The target was a bacterial YcgL domain-containing protein.

Target sequence: MPKPRAKKSFVVCLSKDGYEASLEPRKIYVALRDDAAERNRLLRVVDESGEDYLYSRERFALLKLPRGLQQALAAAG

Starting nanobody, numbered sequentially along the chain: QVQLQESGGGLVQPGGSLRLSCAASGFTIIDYSMSWVRQAPGEGREWVSTIRRSDGTTYYADSVEGRFTIARDNVKNTLYLLMDSLKSDDTAVYYCARRDDYGGRPGPYYWGQGTQVTVSS

This is the structural model for those sequences.
Amino acid sequence: MPKPRAKKSFVVCLSKDGYEASLEPRKIYVALRDDAAERNRLLRVVDESGEDYLYSRERFALLKLPRGLQQALAAAG
Amino acid sequence: QVQLQESGGGLVQPGGSLRLSCAASGFTIIDYSMSWVRQAPGEGREWVSTIRRSDGTTYYADSVEGRFTIARDNVKNTLYLLMDSLKSDDTAVYYCARRDDYGGRPGPYYWGQGTQVTVSS
């Protein structure tokens, strides 16, 4: 069964190359739902600027987090 | 022509304070999210702080939160980093950065030449 698309999901940054003012490796970021971008192998990520941008999907790993941890991270951010 | 020029670095003892400035020309600073990034000798660049273009919300790396303050002066078109309670780990070249936007994708950064901050007793 395809998982219903949550408005927010969480990703871990694998590389900051070229984006040293915006991303830190091994840091968790919020990804916002953007179906068109995802069909094109991009993720809409809220980076260190606090703004959302489209990044190559390969730069991140999607996280499957327990519901309680997801809620805690969303509330902290 | 977009230019960023950092200044205000120097030698300071632990616990001291410095104010860095980044004079921007060729664009209006409030129209862009602006960041400070630092690079210690032999290390990669580390994000320090950002001020968001729209509402001026500020963000800080955990290592500096509570000690550093990012600010901007829209009349002087200048970005600041106020650094308090400096530690030896803060020794680095500090760069001011502006990012272009390519249709929602992150573009390349415009960087200044940097200003050296040295914290040693």
């Amino acid at each position: 069964m395809p998982k219903p698309r949550a408005k927010k999901s969480f990703v871990v940054c694998l590389s900051k190359d070229g984006y040293e003012a915006s991303l830190e490796p091994r840091k968790i970021y919020v990804a916002l739902r953007d179906d068109a971008a995802e069909r094109n192998r991009l993720l809409r990520v809220v980076d260190e600027s606090g703004e959302d941008y489209l990044y190559s999907r390969e730069r991140f790993a999607l996280l499957k987090l327990p519901r309680g941890l997801q809620q805690a991270l969303a509330a902290a951010g | 022509q977009v230019q960023l020029q950092e200044s205000g670095g120097g030698l300071v003892q632990p616990g001291g304070s410095l104010r860095l400035s980044c004079a921007a020309s060729g664009f209006t600073i409030i129209d862009y999210s602006m960041s400070w990034v630092r690079q210690a000798p032999g290390e990669g660049r580390e994000w320090v702080s950002t001020i968001r273009r729209s509402d001026g919300t500020t963000y800080y790396a955990d290592s500096v939160e509570g000690r550093f303050t990012i600010a901007r002066d829209n009349v002087k078109n200048t970005l600041y980093l106020l650094m308090d309670s400096l530690k030896s780990d803060d020794t680095a070249v500090y760069y001011c950065a502006r990012r272009d936007d390519y249709g929602g994708r992150p573009g390349p950064y415009y960087w200044g030449q940097g200003t050296q901050v040295t914290v040693s007793s």

All structures and binding effects were predicted by computation, and none was measured experimentally.

The first candidate, R52M+P106R+Y109A, greatly underperformed the starting nanobody in silico. In the binder's CDR2, R52 had rested against target G50 and E51, while in CDR3, P106 had met target Y19, Y53 and Y55, and Y109 had covered target Y19 and A21. No reliable pose emerged, possibly because both loops were disturbed at once.

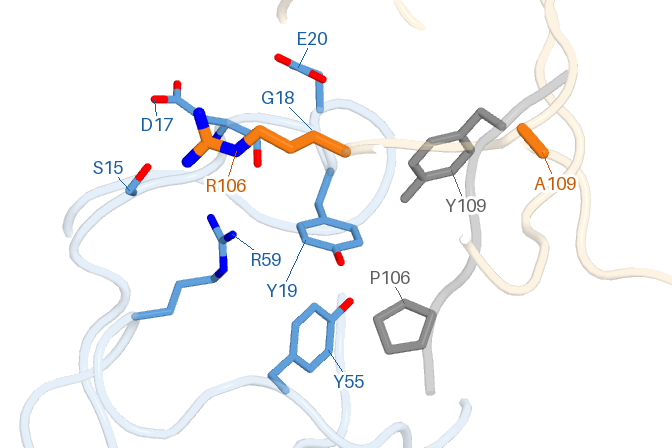
P106R+Y109A overlaid on the earlier pose near target Y19 and Y55, with old side chains gray, new ones orange and target residues blue. In every panel, a dashed line is a polar contact in that particular model; the text follows the consensus of the predictions, so the two can differ.

Predicted affinity also fell sharply with R52F+P106S+Y109A, which could not be placed with confidence. Phenylalanine cannot reproduce the hydrogen bond from R52 to the backbone of target G50, and serine and alanine offer the target's tyrosines little surface.

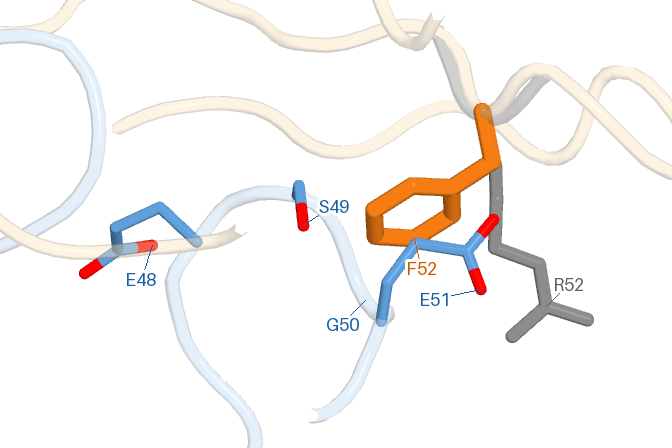
R52F on the earlier pose, beside target G50 and E51.

S35K+Y59R+R99L left predicted affinity about unchanged, and the starting design remained the incumbent. In CDR3, L99 still lay against target Y53 but gave up the arginine's salt bridge to target D47 and hydrogen bonds to target S22, S49 and Y55. K35 in CDR1 only grazed the surface. New hydrogen bonds, from R59 to the backbone of target S49 and from the P106 backbone to target Y19, may have compensated.

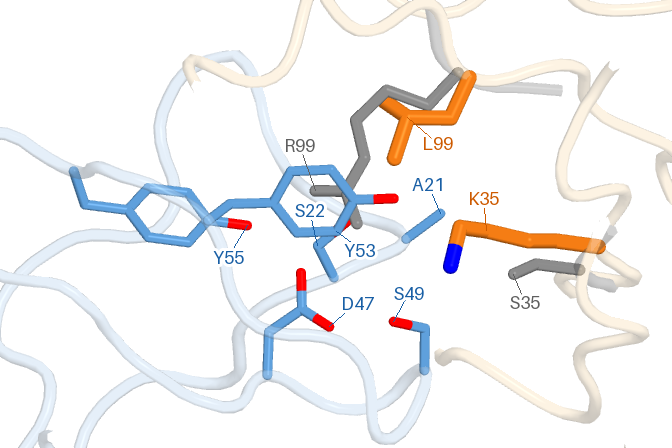
R99L+S35K near target S22, D47, S49 and Y53.

R52Y+R53T+P106W was predicted to bind much more weakly. It removed the salt bridge from R53 in CDR2 to target E51 and put a bulky indole where proline had fitted among the target's tyrosines. Crowding was plausible, though no dependable pose confirmed it.

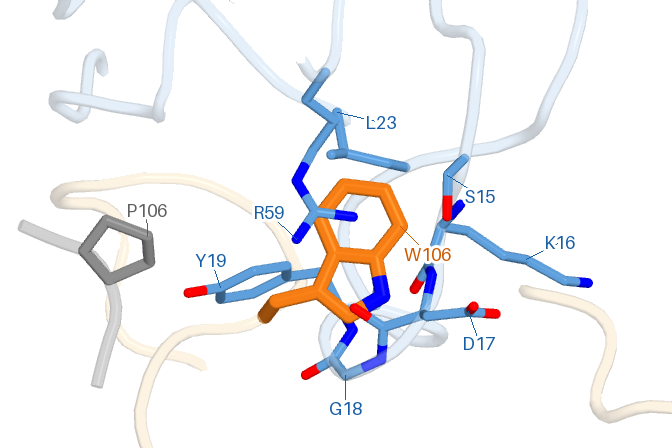
P106W on the earlier pose, near target G18 and Y19.

With D101E+P106S+Y109A, predicted affinity was lower. The CDR3 acid lying against target Y53 was lengthened, the proline ring was removed, and Y109 could no longer hydrogen-bond to target S22. The binding geometry was unresolved, and these effects could not be separated.

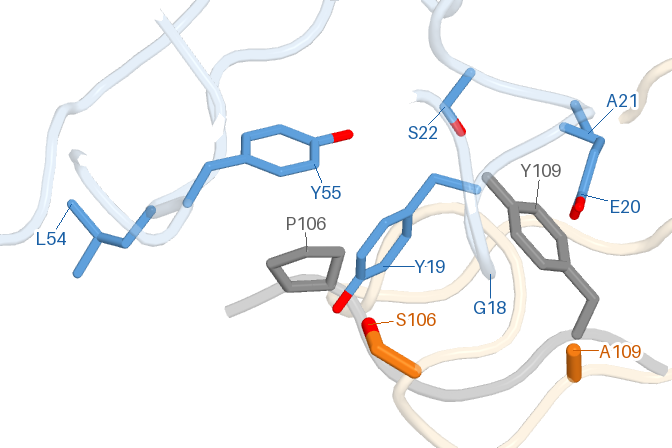
P106S+Y109A on the earlier pose, near target Y19, S22 and Y55.

Y59N+G104E+G107N underperformed the incumbent in silico. Y59 in CDR2 had covered target S49 and G50, G104 in CDR3 had shared a main-chain hydrogen bond with target strand residue L54, and G107 had lacked a stable contact. The new pose was uncertain, but replacing glycines may have restricted the loop's approach to that strand.

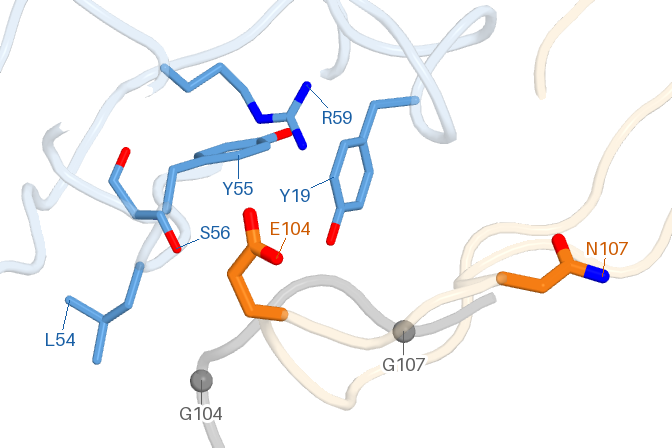
G104E+G107N on the earlier pose, near target Y19 and L54.

Predicted affinity fell steeply for R52Q+R105V+P106I, and no convincing complex formed. R105 in CDR3 had leaned on target L42. Adjacent β-branched residues may have distorted this loop, while glutamine removed a positive charge beside target E51.

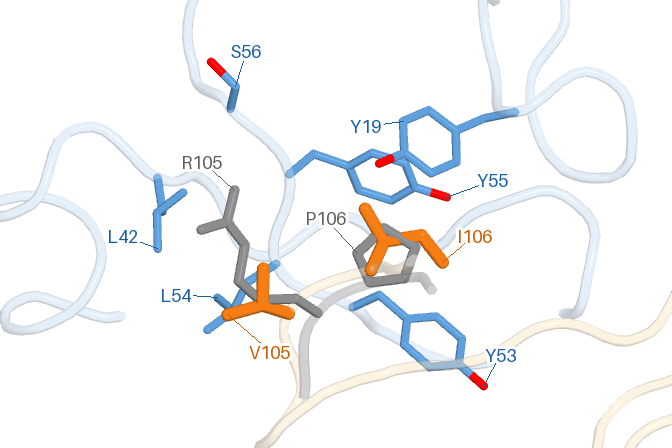
P106I+R105V near target Y19, L42, Y53 and Y55.

S33R+R99L+Y109Q had far lower predicted affinity and no trustworthy pose. Since R99L had been tolerated in another combination, suspicion fell on the loss of the Y109 ring from target Y19 and A21, or on the large arginine in CDR1, where S33 had just reached target S49 and E51.

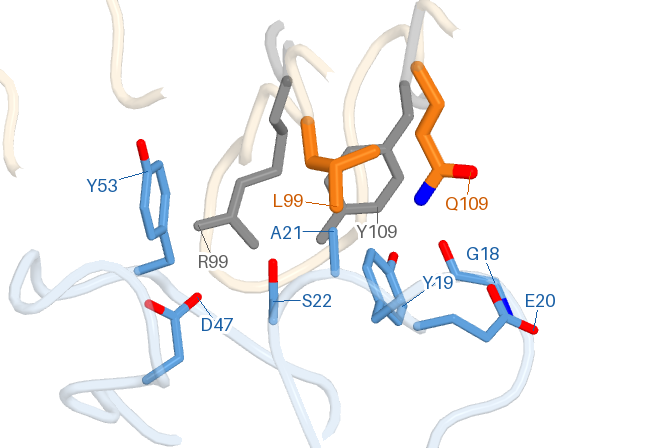
R99L+Y109Q on the earlier pose, near target Y19, S22, D47 and Y53.

R53F+S54G+Y59F, all in CDR2, was predicted to bind much more tightly and became the incumbent. F59 kept contact with target S49 and G50 and extended it to target E51. Neither F53 nor G54 engaged the target steadily, so the R53 salt bridge was dispensable here. Elsewhere, S33 gained a hydrogen bond to target E51 and the P106 backbone one to target Y19, while framework R45 and W47 lost theirs to target K16 and E24. The loop may have settled more favorably around target E51, but no single substitution could be credited.

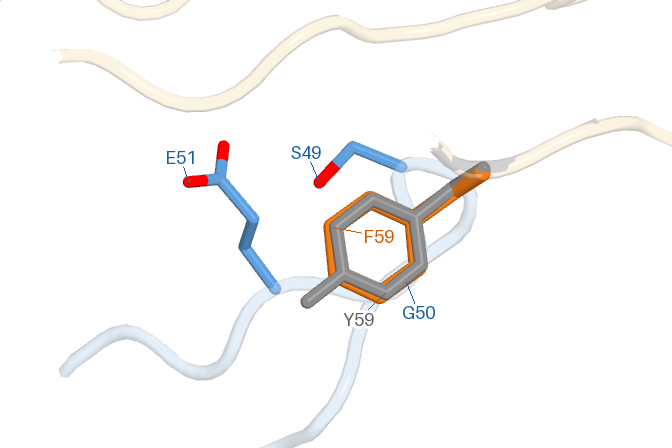
Y59F beside target S49, G50 and E51, with the old binder overlaid on the new pose.

With F59Y+D101V+G107A, predicted affinity rose, and all three substitutions were carried forward. V101 packed against target Y53, which the aspartate had only brushed in the preceding incumbent. A nonpolar side chain plausibly suited that ring better and also removed a charge facing an acidic site. A107 stayed marginal to target Y19, and Y59 lay on target G50 and E51. The tyrosine's return suggested that F59 had not been essential to the previous gain.

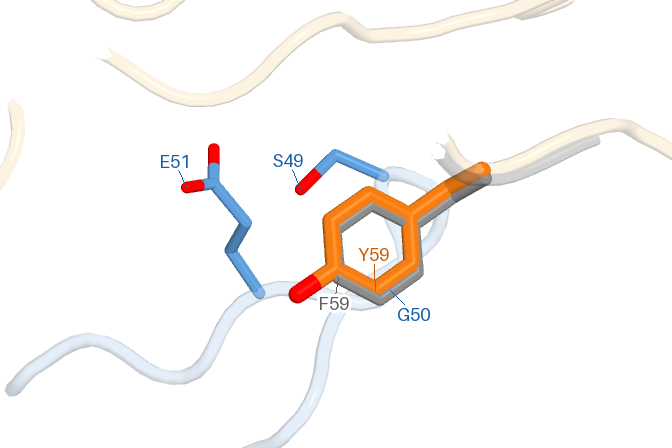
F59Y beside target S49, G50 and E51.

V101P+P106S+Y109H greatly underperformed the new incumbent in silico. It altered the residues lying against the target's tyrosines and target A21, and yielded no reliable pose. Removing one proline and introducing another could also have reshaped CDR3.

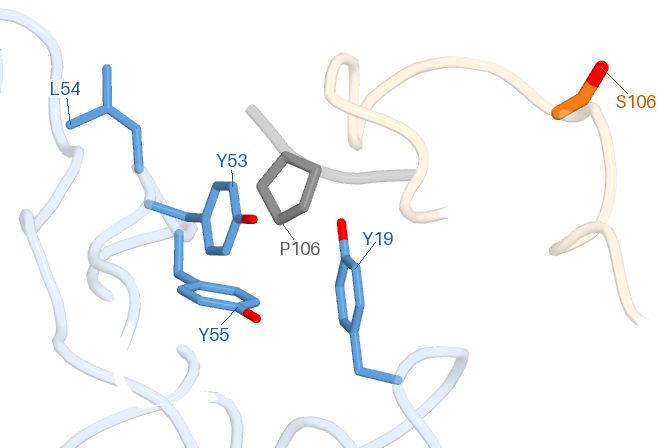
P106S on the earlier pose, among target Y19, Y53 and Y55.

For T50R+G104F+A107V, predicted affinity was much lower. Each substitution added bulk: in CDR2 near target S49 and E51, at the main-chain bond to target L54, and beside target Y19. Without a credible pose, steric interference remained an inference.

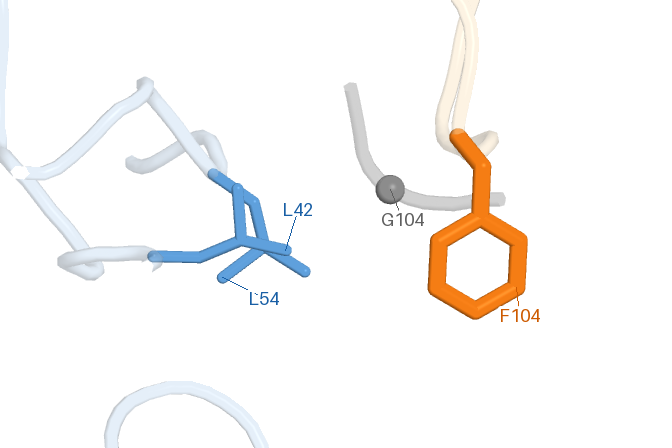
G104F on the earlier pose, near target L42 and L54.

R52F+V101I+P106S was predicted to bind far more weakly. In the incumbent, R52 formed a salt bridge with target E51, which phenylalanine cannot make. Losing this and the proline's packing probably mattered more than the conservative change beside target Y53, although the new arrangement was undetermined.

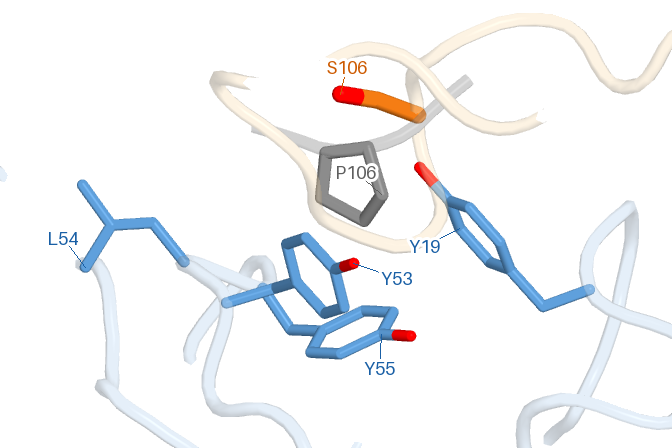
P106S on the earlier pose, near target Y19, Y53, L54 and Y55.

G103L+A107V+P108Q brought a large fall in predicted affinity, and the binder shifted on the target. L103, like the glycine, merely skimmed target L54. Q108 lost the proline's packing against target G18, and V107 lost the light contact with target Y19, suggesting that this part of CDR3 needed its compact shape.

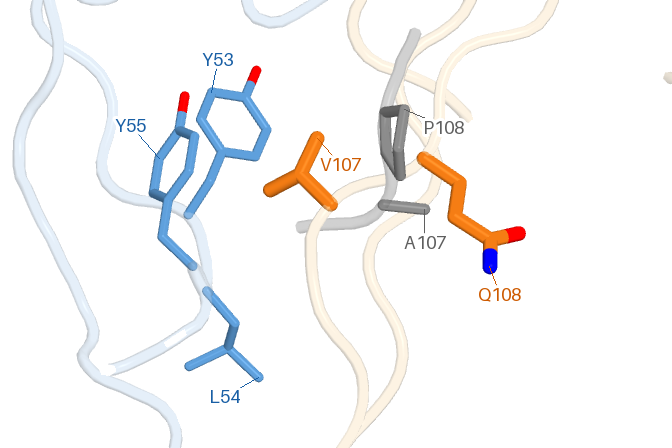
A107V+P108Q with target Y53, L54 and Y55, the old binder overlaid on the new pose.

R99Q+V101D+R105M underperformed by a wide margin in silico and gave no well-defined complex. R99 had hydrogen-bonded to target S22 and shared target Y53 with V101, while R105 had covered target L42. The result fitted a preference for valine over aspartate at binder position 101, but the loss of two positive charges could equally have contributed.

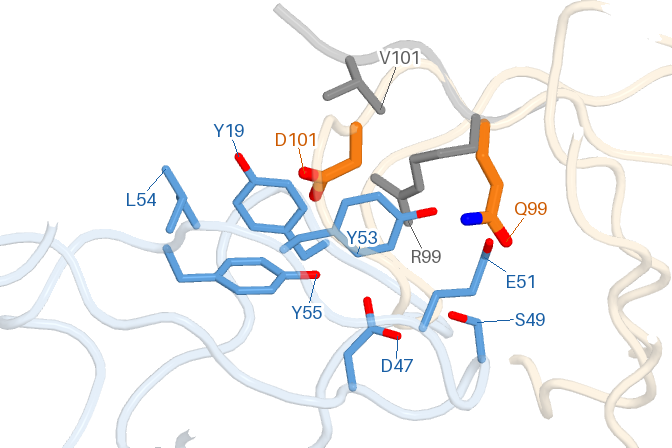
R99Q+V101D on the earlier pose, near target D47, E51 and Y53.

Predicted affinity was far lower with G103N+R105N+P106A. N103 made only glancing contacts, and N105 scarcely reached target L42. A106 retained its contacts with target Y19 and Y55 and added a main-chain hydrogen bond to target L54, but lost target Y53. Reduced packing seemed to outweigh the added bond.

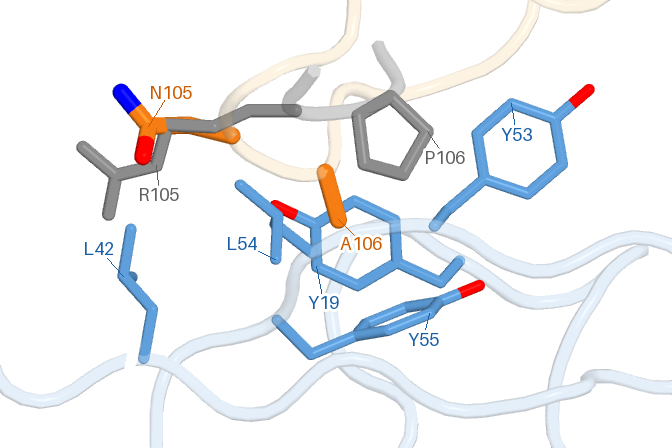
P106A+R105N near target Y19, L42, Y53 and Y55.

G54N+Y102E+P108A was expected to bind much more weakly, and its placement was uncertain. Of the residues replaced, only P108 had made a steady contact, with target G18. Contacts therefore explained little, and loop conformation or the added negative charge may have mattered.

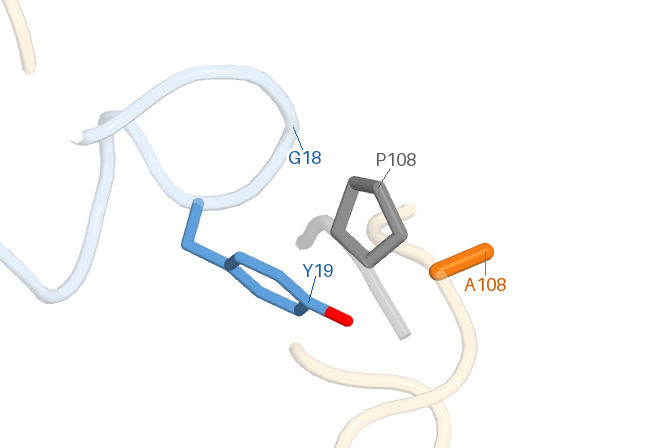
P108A beside target G18 and Y19.

Predicted affinity fell sharply with R52H+R99Y+V101L, for which no secure pose was found. Histidine, shorter and mostly neutral, was unlikely to preserve the salt bridge to target E51, and tyrosine and leucine together may have crowded target Y53.

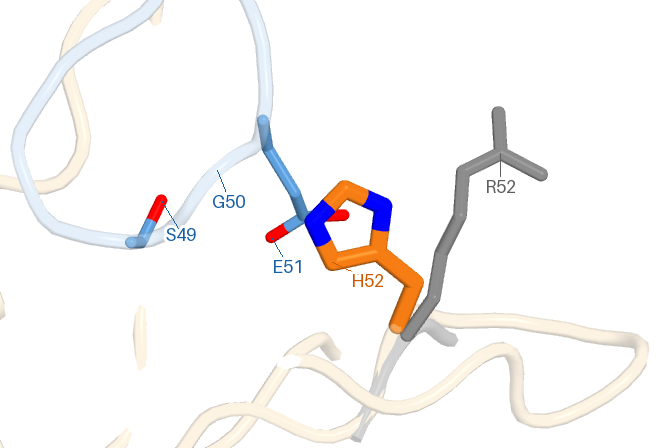
R52H on the earlier pose, beside target S49, G50 and E51.

The best design overall was the tenth candidate, which differed from the start by R53F+S54G+D101V+G107A. It greatly outperformed the starting nanobody in silico and had a confidently modelled interface.

Final sequence: QVQLQESGGGLVQPGGSLRLSCAASGFTIIDYSMSWVRQAPGEGREWVSTIRFGDGTTYYADSVEGRFTIARDNVKNTLYLLMDSLKSDDTAVYYCARRDVYGGRPAPYYWGQGTQVTVSS

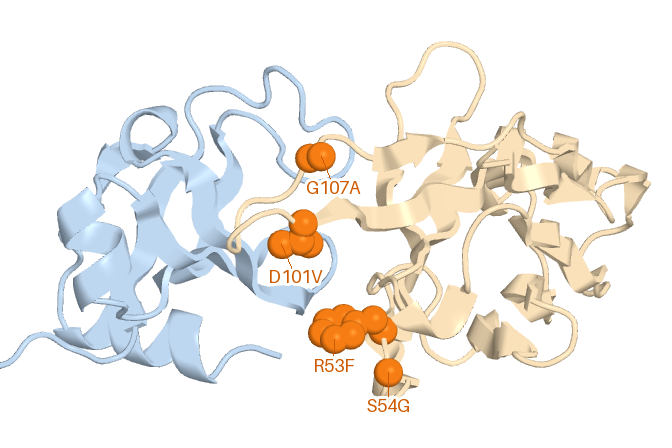
The final complex, with the target pale blue, the binder pale orange and side chains differing from the start as orange spheres.

Because substitutions always came in groups, preferences at single positions remained inferences. In CDR3, the predictions favored close packing against target Y19, Y53 and Y55, supplied by P106 and supported by a small nonpolar residue at 101. They also favored glycine at 104 for the main-chain bond to target L54, a long arginine side chain at 105 against target L42, proline at 108 against target G18 and tyrosine at 109 against target A21. R99 linked target S22 and Y53, although leucine was tolerated in one combination.

Around target E51, the predictions favored a small hydrogen-bonding residue at binder position 33, a positively charged arginine at 52 and an aromatic ring at 59, with no need for a second arginine at 53. Framework V37, R45 and W47 completed the interface against target A21, E20, E48 and S49. The combinations predicted to be worth avoiding were those that replaced R52, P106 or Y109, shortened R105, or added bulk at binder positions 104 and 107 beyond glycine and alanine, respectively.